The starting design is a nanobody modelled against the non-structural maintenance of chromosomes element 1 homolog from Cunninghamellaceae. It rests its CDR2 on a target loop, with further contacts from CDR1, CDR3 and the framework. All structures and binding effects here come from calculation rather than experiment. Residues are numbered sequentially along each chain, not by an antibody scheme.

Target sequence: MADHTYTNAHRLFVQSLLSHQILNEDKALEIYEKVCTLANAQPTDFALFVGEINHRINEYDMALRRGHDQQSGQEVIAFVNTKPDDLAQLATRYDANQITFLRRLIEMIVMADDEAFSVRSLAAIQLGQRMEPTMTSRATEEFLDQLVADRWLVVTSSGVYGFGTRALLELAGYLRDQFPDAIKECLMCTDLVTIGERCDLQPCAVRIHLHCAEQLFVNNQRPLVCPECSTSWSRSNTIGLPQS

Starting nanobody: QVQLQESGGGLVMTGGSLRLSCAVSGRTSSVFAMAWFRQAPGKEREFVSGMPPYSHREYSADSVKDRFTISRDKTKNTVYLQMNSLKPEDTAVYYCAASPPFIRKDYFSAEDFDYWGQGTQVTVSS

Modelled complex:
Amino acid sequence: MADHTYTNAHRLFVQSLLSHQILNEDKALEIYEKVCTLANAQPTDFALFVGEINHRINEYDMALRRGHDQQSGQEVIAFVNTKPDDLAQLATRYDANQITFLRRLIEMIVMADDEAFSVRSLAAIQLGQRMEPTMTSRATEEFLDQLVADRWLVVTSSGVYGFGTRALLELAGYLRDQFPDAIKECLMCTDLVTIGERCDLQPCAVRIHLHCAEQLFVNNQRPLVCPECSTSWSRSNTIGLPQS
Amino acid sequence: QVQLQESGGGLVMTGGSLRLSCAVSGRTSSVFAMAWFRQAPGKEREFVSGMPPYSHREYSADSVKDRFTISRDKTKNTVYLQMNSLKPEDTAVYYCAASPPFIRKDYFSAEDFDYWGQGTQVTVSS
């Protein structure tokens, strides 16, 4: 069969997504329609289109990954590097001291008490002061701003940092490998849970994303019990950055 | 009621590609774990690829990893199996299957799937 599946529309879409890093699916669909028009093609099936791109770019350790923002439940698509050592991929943008700081910051977020999956600004500044060479408070704040701008982190109005959706999509392998017990997978969708609901029974490991729990308990009207251990499920026992 | 209808099977040369589709009717496919199974003559049905509910994450049998990709299109309510670099040993009837809505992600065994398509034949010739 002649290879006619990868066209200028695919190339234009990849170029556009590279400049954005991560997009809401609605915006990605708008771009998809535009690039198909520019290439004199009809937009028919976005999932197939993404698969065609991935088939071409996977050999270069790149992929388009679709997922959900864990706070809003919005579908997103990101352009990611798939190399096994995901933090080493950052050496082209950040220096060695910054990468070491980021590695330690990720550990602080993952290991936060009560599965808060977050770190306050002051704790991040204190981490900078313990670096060798030391990062000044100003240098640390500037790097945190850069990490938010680069979509690795999000920050609340009260100065609390958590994982951005890009981090959860691009660094999932690193996080699973380094923290297999600290970060649970969602019972429904199996993606990592850093914002969600947990079983009220303390030793139970069941975690479910906010959007998955809404589908399970509200839209599908399942009883408010843990699907694994049958303990009453309050819907208020949450993990991760607080809602609203 | 939930119905699954496969299409896209056929005859293809070794090294070729095919794309199977599974049209889901009755409910949105997102509520199910969706999977492809296959059965070669004289063999038991085996797992090929699967996706959990509300996820784009894929699981694949080692024999097809890096060659087959599962995906789903929410708008068309359709699940795909993209098969590349096909080999004669991939010759089988391929079945689309859907679990009950709340199946655990760790079990892609045929006994956990309630809804099945009629199957589509894939034949890979040398």
């Amino acid at each position: 069969m002649a290879d006619h599946t990868y066209t200028n529309a695919h190339r234009l879409f990849v170029q556009s997504l590279l400049s954005h890093q991560i997009l809401n699916e609605d915006k990605a669909l708008e771009i998809y329609e535009k690039v198909c028009t520019l290439a004199n093609a009809q937009p028919t099936d976005f999932a197939l289109f993404v698969g065609e791109i991935n088939h071409r770019i996977n050999e270069y350790d790149m992929a388009l990954r679709r997922g959900h923002d864990q706070q809003s439940g919005q579908e997103v698509i990101a352009f990611v590097n798939t190399k096994p050592d995901d933090l080493a991929q950052l050496a082209t943008r950040y220096d060695a001291n910054q990468i070491t700081f980021l590695r330690r910051l990720i550990e602080m977020i993952v290991m936060a008490d009560d599965e808060a999956f977050s770190v306050r600004s002051l704790a991040a500044i204190q981490l900078g002061q313990r670096m060798e060479p030391t990062m000044t408070s100003r240098a640390t704040e500037e790097f945190l701003d850069q990490l938010v701008a680069d979509r690795w982190l999000v920050v609340t109005s009260s100065g609390v940092y958590g994982f951005g959706t890009r981090a959860l999509l691009e660094l999932a392998g690193y996080l699973r490998d380094q923290f297999p017990d600290a970060i649970k997978e969602c019972l429904m969708c199996t993606d990592l849970v850093t914002i969600g609901e947990r079983c009220d029974l303390q030793p139970c490991a069941v975690r479910i994303h906010l959007h998955c729990a809404e589908q399970l308990f509200v839209n599908n009207q399942r009883p408010l019990v843990c699907p694994e251990c049958s303990t009453s499920w309050s819907r208020s026992n949450t993990i991760g950055l607080p809602q609203s | 009621q939930v119905q699954l209808q496969e299409s896209g099977g056929g005859l293809v040369m070794t090294g070729g590609s095919l794309r199977l589709s599974c049209a889901v009717s009755g409910r949105t496919s997102s509520v199910f774990a969706m999977a492809w199974f296959r059965q070669a003559p004289g063999k038991e049905r085996e797992f090929v690829s699967g996706m959990p509910p509300y996820s784009h994450r894929e699981y694949s049998a080692d024999s097809v990893k890096d060659r087959f990709t599962i995906s789903r299109d929410k708008t068309k309510n359709t699940v795909y199996l993209q098969m590349n670099s096909l080999k004669p040993e991939d010759t089988a009837v391929y079945y689309c299957a859907a679990s009950p809505p709340f199946i655990r992600k760790d079990y892609f065994s045929a006994e956990d799937f309630d809804y099945w398509g009629q199957g589509t034949q894939v034949t890979v010739s040398s």

The nanobody's Pro52 to Tyr59 segment follows the target loop containing Met188, Cys189 and Thr190. Its Tyr54 also reaches target Gln215 in a helix, and its His56 lies against target Arg66 in a strand. Each step modifies the parent, meaning the best design so far.

The first substitution is Ser55 to Trp in the nanobody's CDR2. The serine touches target Cys189 and hydrogen-bonds to its backbone. The variant comes out far behind in the prediction and cannot be placed reliably on the target. A bulky indole probably has no room so close to the loop.

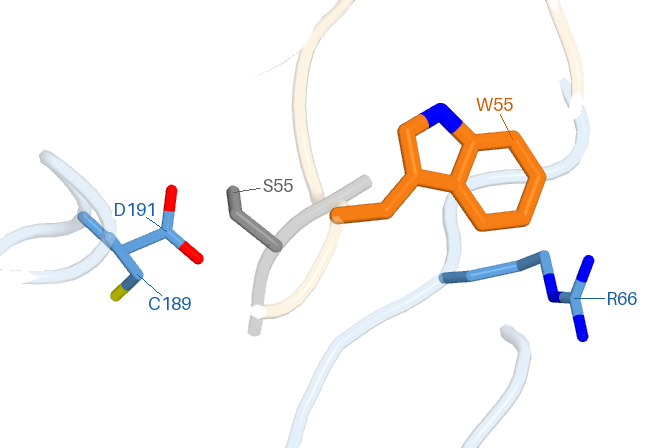
Ser55 to Trp near target Arg66, Cys189 and Asp191, with the old side chain gray, the new one orange and target residues blue. Here and below, any dashes link polar atoms that lie close in one sampled model; a bond that most other predictions lack is treated as absent in the text.

The next step changes Arg57 to Phe. This CDR2 arginine forms a salt bridge with target Glu185 and hydrogen-bonds to Thr190, though it sits near the like-charged target Arg176. The prediction puts the variant far behind, with no dependable binding position. Phenylalanine can replace none of those polar bonds, which may explain the loss.

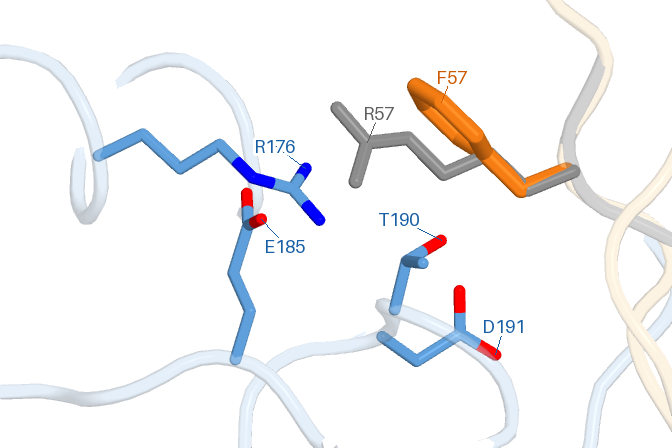
Arg57 to Phe, overlaid on the parent's pose, with target Arg176, Glu185, Thr190 and Asp191.

Pro53 to Val is then paired with Arg57 to Ser. The proline rests against target Met188, while the arginine bonds to Glu185 and Thr190. Together they come out behind in the prediction, and the placement is uncertain. Valine may loosen the loop, or serine may be too short to reach its partners; the pair cannot separate these explanations.

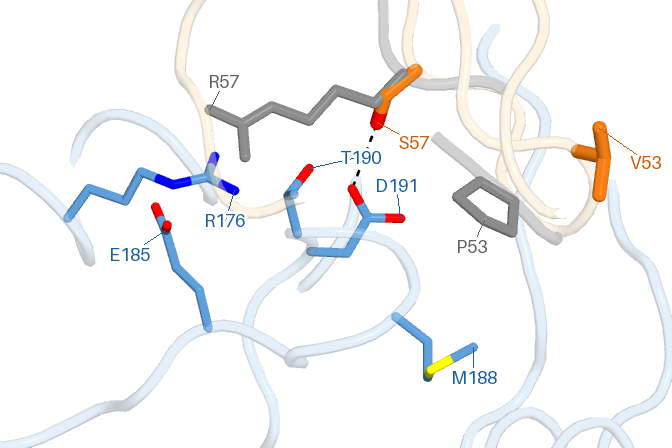
Pro53 to Val and Arg57 to Ser, with target Arg176, Glu185, Met188, Thr190 and Asp191.

Ser55 to Gly removes the side chain that meets target Cys189. This design comes out ahead in the prediction and becomes the parent. Glycine only grazes Cys189, but neighboring Tyr54 gains a backbone-to-backbone hydrogen bond with target Met188. The nanobody's Arg27 loses its hydrogen bond to the target, and Lys76 and Lys105 lose their salt bridges. Glycine's small size and flexibility probably let CDR2 settle closer, outweighing those losses.

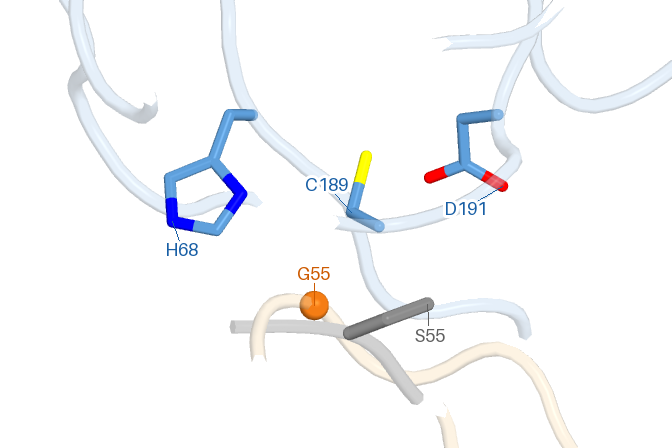
Ser55 to Gly, with target His68, Cys189 and Asp191.

With Gly55 in place, Arg57 to Asn is combined with Asp112 to Glu. The arginine still bonds to target Glu185 and Thr190 near Arg176; the CDR3 aspartate makes no lasting contact. The pair moves ahead in the prediction, and both substitutions are kept. Asn57 hydrogen-bonds to target Thr190, Asp191 and the backbone of Cys189, while Glu112 stays off the target. A neutral amide plausibly fits the loop without repelling Arg176, although neither substitution is tested alone.

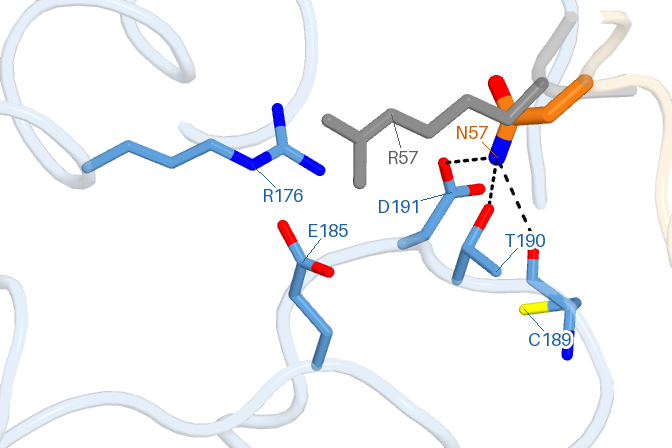
Arg57 to Asn, with target Arg176, Glu185, Cys189, Thr190 and Asp191.

Asn57 to Ser and Pro100 to Gly follow. The asparagine bonds along the target loop from Cys189 to Asp191, whereas the CDR3 proline has no persistent partner. In the prediction this variant falls far behind, and its docking becomes unreliable. Serine may not span the same bonds, and glycine may make CDR3 too mobile.

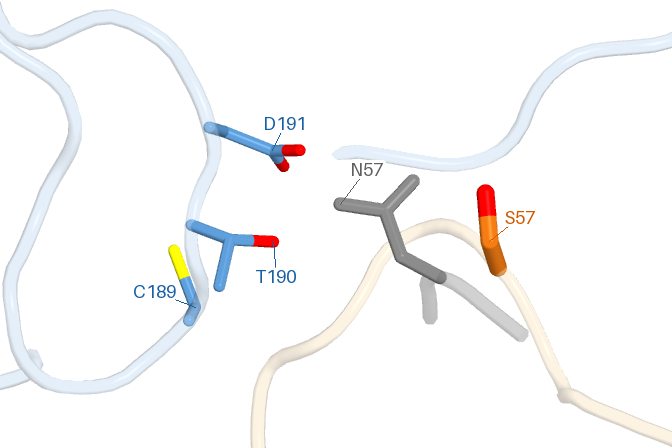
Asn57 to Ser, with target Cys189, Thr190 and Asp191.

Another step applies Gly55 to Ser and Asn57 to Arg, restoring the original CDR2 while retaining Glu112. The glycine brushes target His68 and Cys189, and the asparagine holds the loop. The result is far behind the parent in the prediction. Serine and arginine recover their old contacts, including the approach to target Arg176, but the nanobody shifts and Tyr54 loses its backbone bond to Met188. This suggests that Glu112 alone cannot sustain the earlier gains.

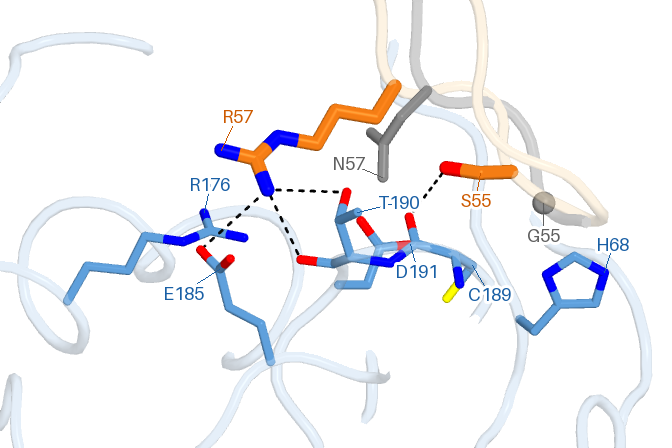
Gly55 to Ser and Asn57 to Arg, with target His68, Arg176, Glu185, Cys189, Thr190 and Asp191.

In CDR1, Phe32 to Tyr adds a hydroxyl to a residue with no regular target contact. It comes out far behind in the prediction. Tyr32 does not engage the target either, yet Tyr54 loses its backbone bond to target Met188 and its contact with Cys212. The effect appears indirect, perhaps through altered packing among the nanobody's loops.

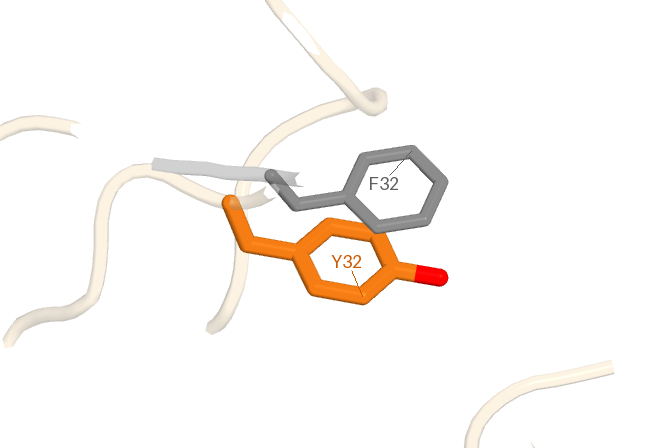
Phe32 to Tyr, with no target residue close enough to be drawn.

His56 to Leu replaces a CDR2 ring that lies against target Arg66 and, in this parent, hydrogen-bonds to Glu75. The prediction leaves the variant far behind, without a trustworthy arrangement on the target. Branched, nonpolar leucine probably suits this charged strand surface less well than a flat ring that can also hydrogen-bond.

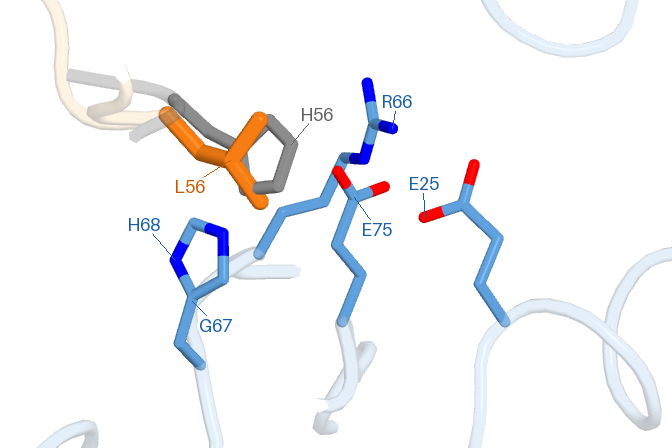
His56 to Leu, with target Glu25, Arg66, Gly67, His68 and Glu75.

Pro53 to Asp comes next, together with Gly55 to Asn. The proline touches target Met188, and the glycine skims His68 and Cys189. These substitutions land far behind in the prediction, with no clear docking position. Aspartate would put a charge against a hydrophobic methionine, and asparagine would refill the space glycine freed; either could be responsible.

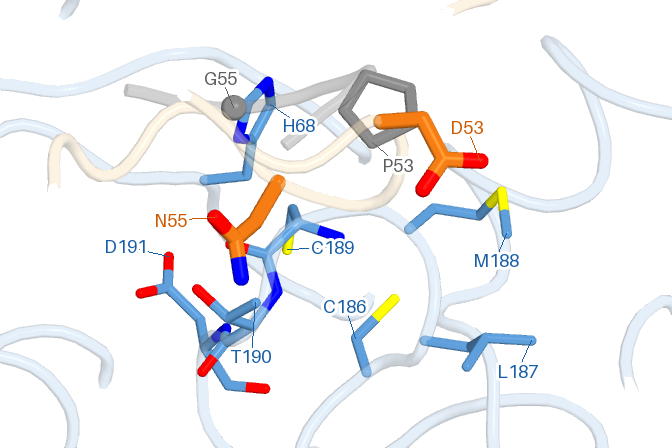
Pro53 to Asp and Gly55 to Asn, overlaid on the parent's pose, with target His68 and Cys186 through Asp191.

At the end of CDR2, Tyr59 to Thr replaces a side chain that both leans on target Thr190 and hydrogen-bonds to it. The design drops far behind in the prediction. Thr59 makes no sustained target contact. It still has a hydroxyl, but apparently lacks the reach that the aromatic ring provides.

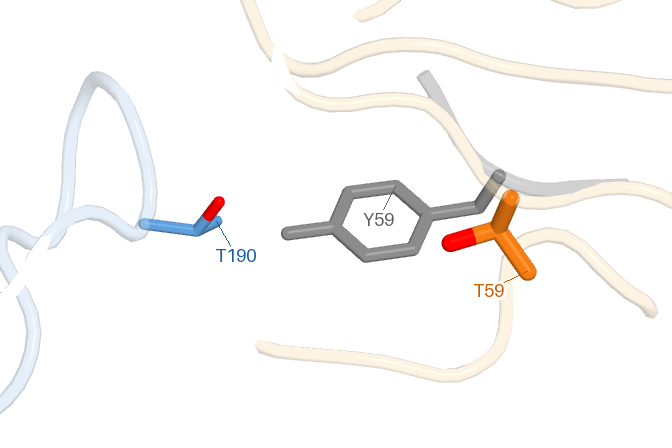
Tyr59 to Thr, with target Thr190.

Pro52 to Tyr and Tyr54 to Trp enlarge two CDR2 residues at once. The proline sits against target Cys189 and Thr190. The tyrosine now contacts target Met188, Cys212, Gln215 and Leu216, and hydrogen-bonds to Asn220 and the backbones of Met188 and Leu216. The combination comes out far behind in the prediction and has no convincing placement. Crowding at either position is plausible, as is loss of the tyrosine hydroxyl.

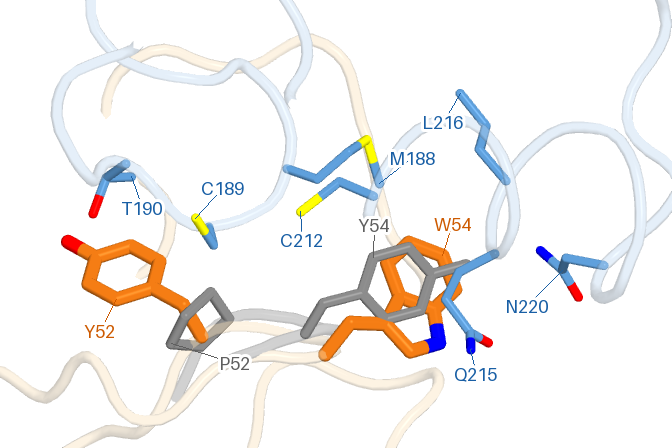
Pro52 to Tyr and Tyr54 to Trp, with target Met188, Cys189, Thr190, Cys212, Gln215, Leu216 and Asn220.

Tyr54 to Gln alters only the residue bridging the target's Met188 loop and neighboring helix. The prediction places it far behind. Gln54 still touches target Cys212 and Gln215, but loses Met188, Leu216 and the hydrogen bonds. A flexible amide seems unable to match a ring that fills the space and holds a hydroxyl toward the helix.

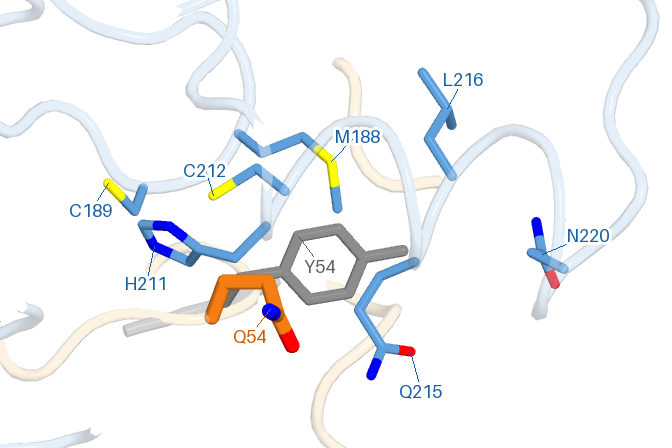
Tyr54 to Gln, with target Met188, Cys189, His211, Cys212, Gln215, Leu216 and Asn220.

Ser30 to Leu in CDR1 is paired with Phe113 to Met in CDR3. Neither original residue has a lasting target contact. This variant comes out ahead in the prediction, so both substitutions pass into the parent. Neither new side chain engages the target consistently, and the nanobody's Gln82 loses its contact with target Leu48. The contacts do not explain the gain, and neither substitution can be credited separately.

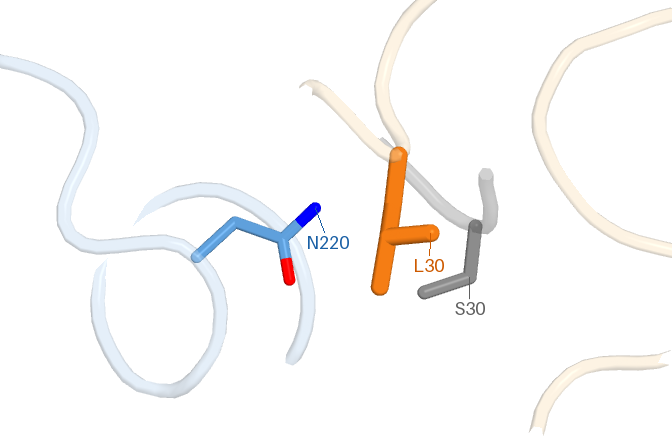
Ser30 to Leu, with target Asn220.

On this parent, Phe32 to Tyr is combined with His56 to Phe. Phe32 remains off the target, while His56 lies against target Arg66. The pair comes out behind in the prediction. Tyr32 finds no partner, but Phe56 spreads across target Arg66, Gly67, His68 and Glu75. The nanobody shifts, Tyr54 loses its Met188 backbone bond and Cys212 contact, and Val31 leaves target Asn220. Broader contact with the strands apparently fails to compensate.

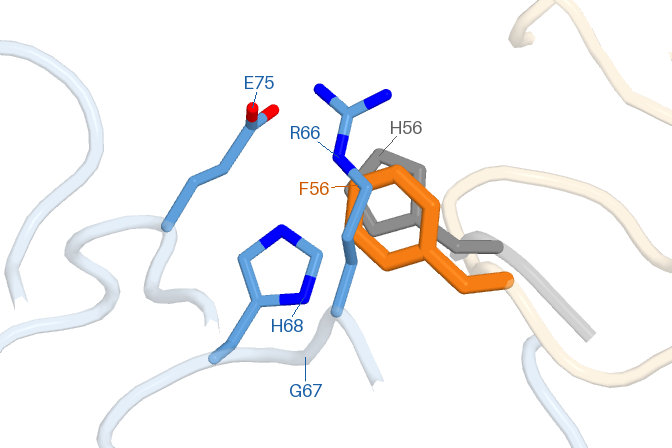
His56 to Phe, with target Arg66, Gly67, His68 and Glu75.

Phe32 to Tyr is then made alone on the same parent, again replacing a residue without a regular target partner. The prediction puts it far behind. Tyr32 stays off the target, the nanobody shifts, and Tyr54 loses its contact and hydrogen bond with target Leu216. The hydroxyl again seems to disturb the interface indirectly. The larger loss here suggests that Phe56 softened the penalty in the previous step.

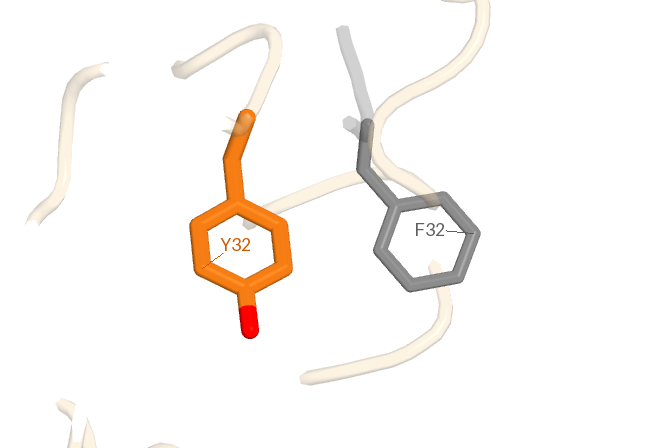
Phe32 to Tyr on the parent carrying Leu30 and Met113, with no target residue near enough to show.

The best design overall carries Ser30 to Leu, Ser55 to Gly, Arg57 to Asn, Asp112 to Glu and Phe113 to Met. It comes out far ahead of the start in the prediction, with a confidently modelled interface.

Final nanobody: QVQLQESGGGLVMTGGSLRLSCAVSGRTSLVFAMAWFRQAPGKEREFVSGMPPYGHNEYSADSVKDRFTISRDKTKNTVYLQMNSLKPEDTAVYYCAASPPFIRKDYFSAEEMDYWGQGTQVTVSS

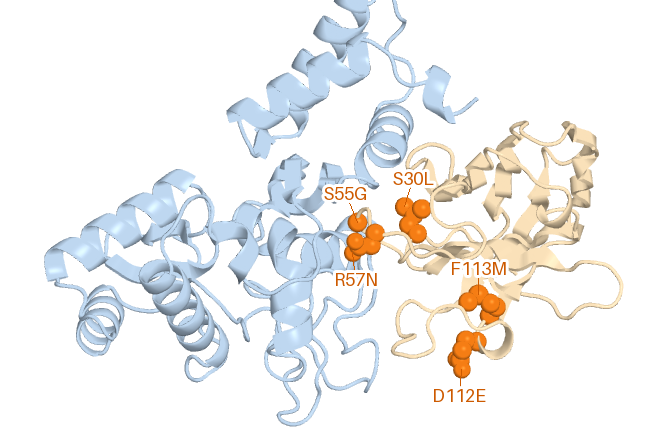
The whole final complex, with the target pale blue, the nanobody pale orange and side chains that differ from the start as orange spheres.

For this target, the predictions favor a CDR2 fitted closely to the loop from Met188 to Asp191. The nanobody's compact Pro52 and Pro53 lie against that loop, and Gly55 appears to leave room for a close approach. Tyr54 supplies an aromatic ring and hydroxyl between loop and helix. His56 offers a flat ring to target Arg66, Asn57 gives the loop a neutral hydrogen-bonding amide, and Tyr59 has the length to reach Thr190.

Around this core, the nanobody's Pro101, Phe102 and Tyr107 add contacts with the same loop, and Val31 meets target Asn220. Its Arg19 and Arg104 pair with target Asp45 and Glu228, respectively, though none of these supporting positions was varied. The predictions argue against a side chain at nanobody position 55, glutamine at 54, leucine at 56, phenylalanine at 57 and a short residue at 59. They also favor keeping Phe32, where even an added hydroxyl away from the target is accompanied by a poorer fit for Tyr54.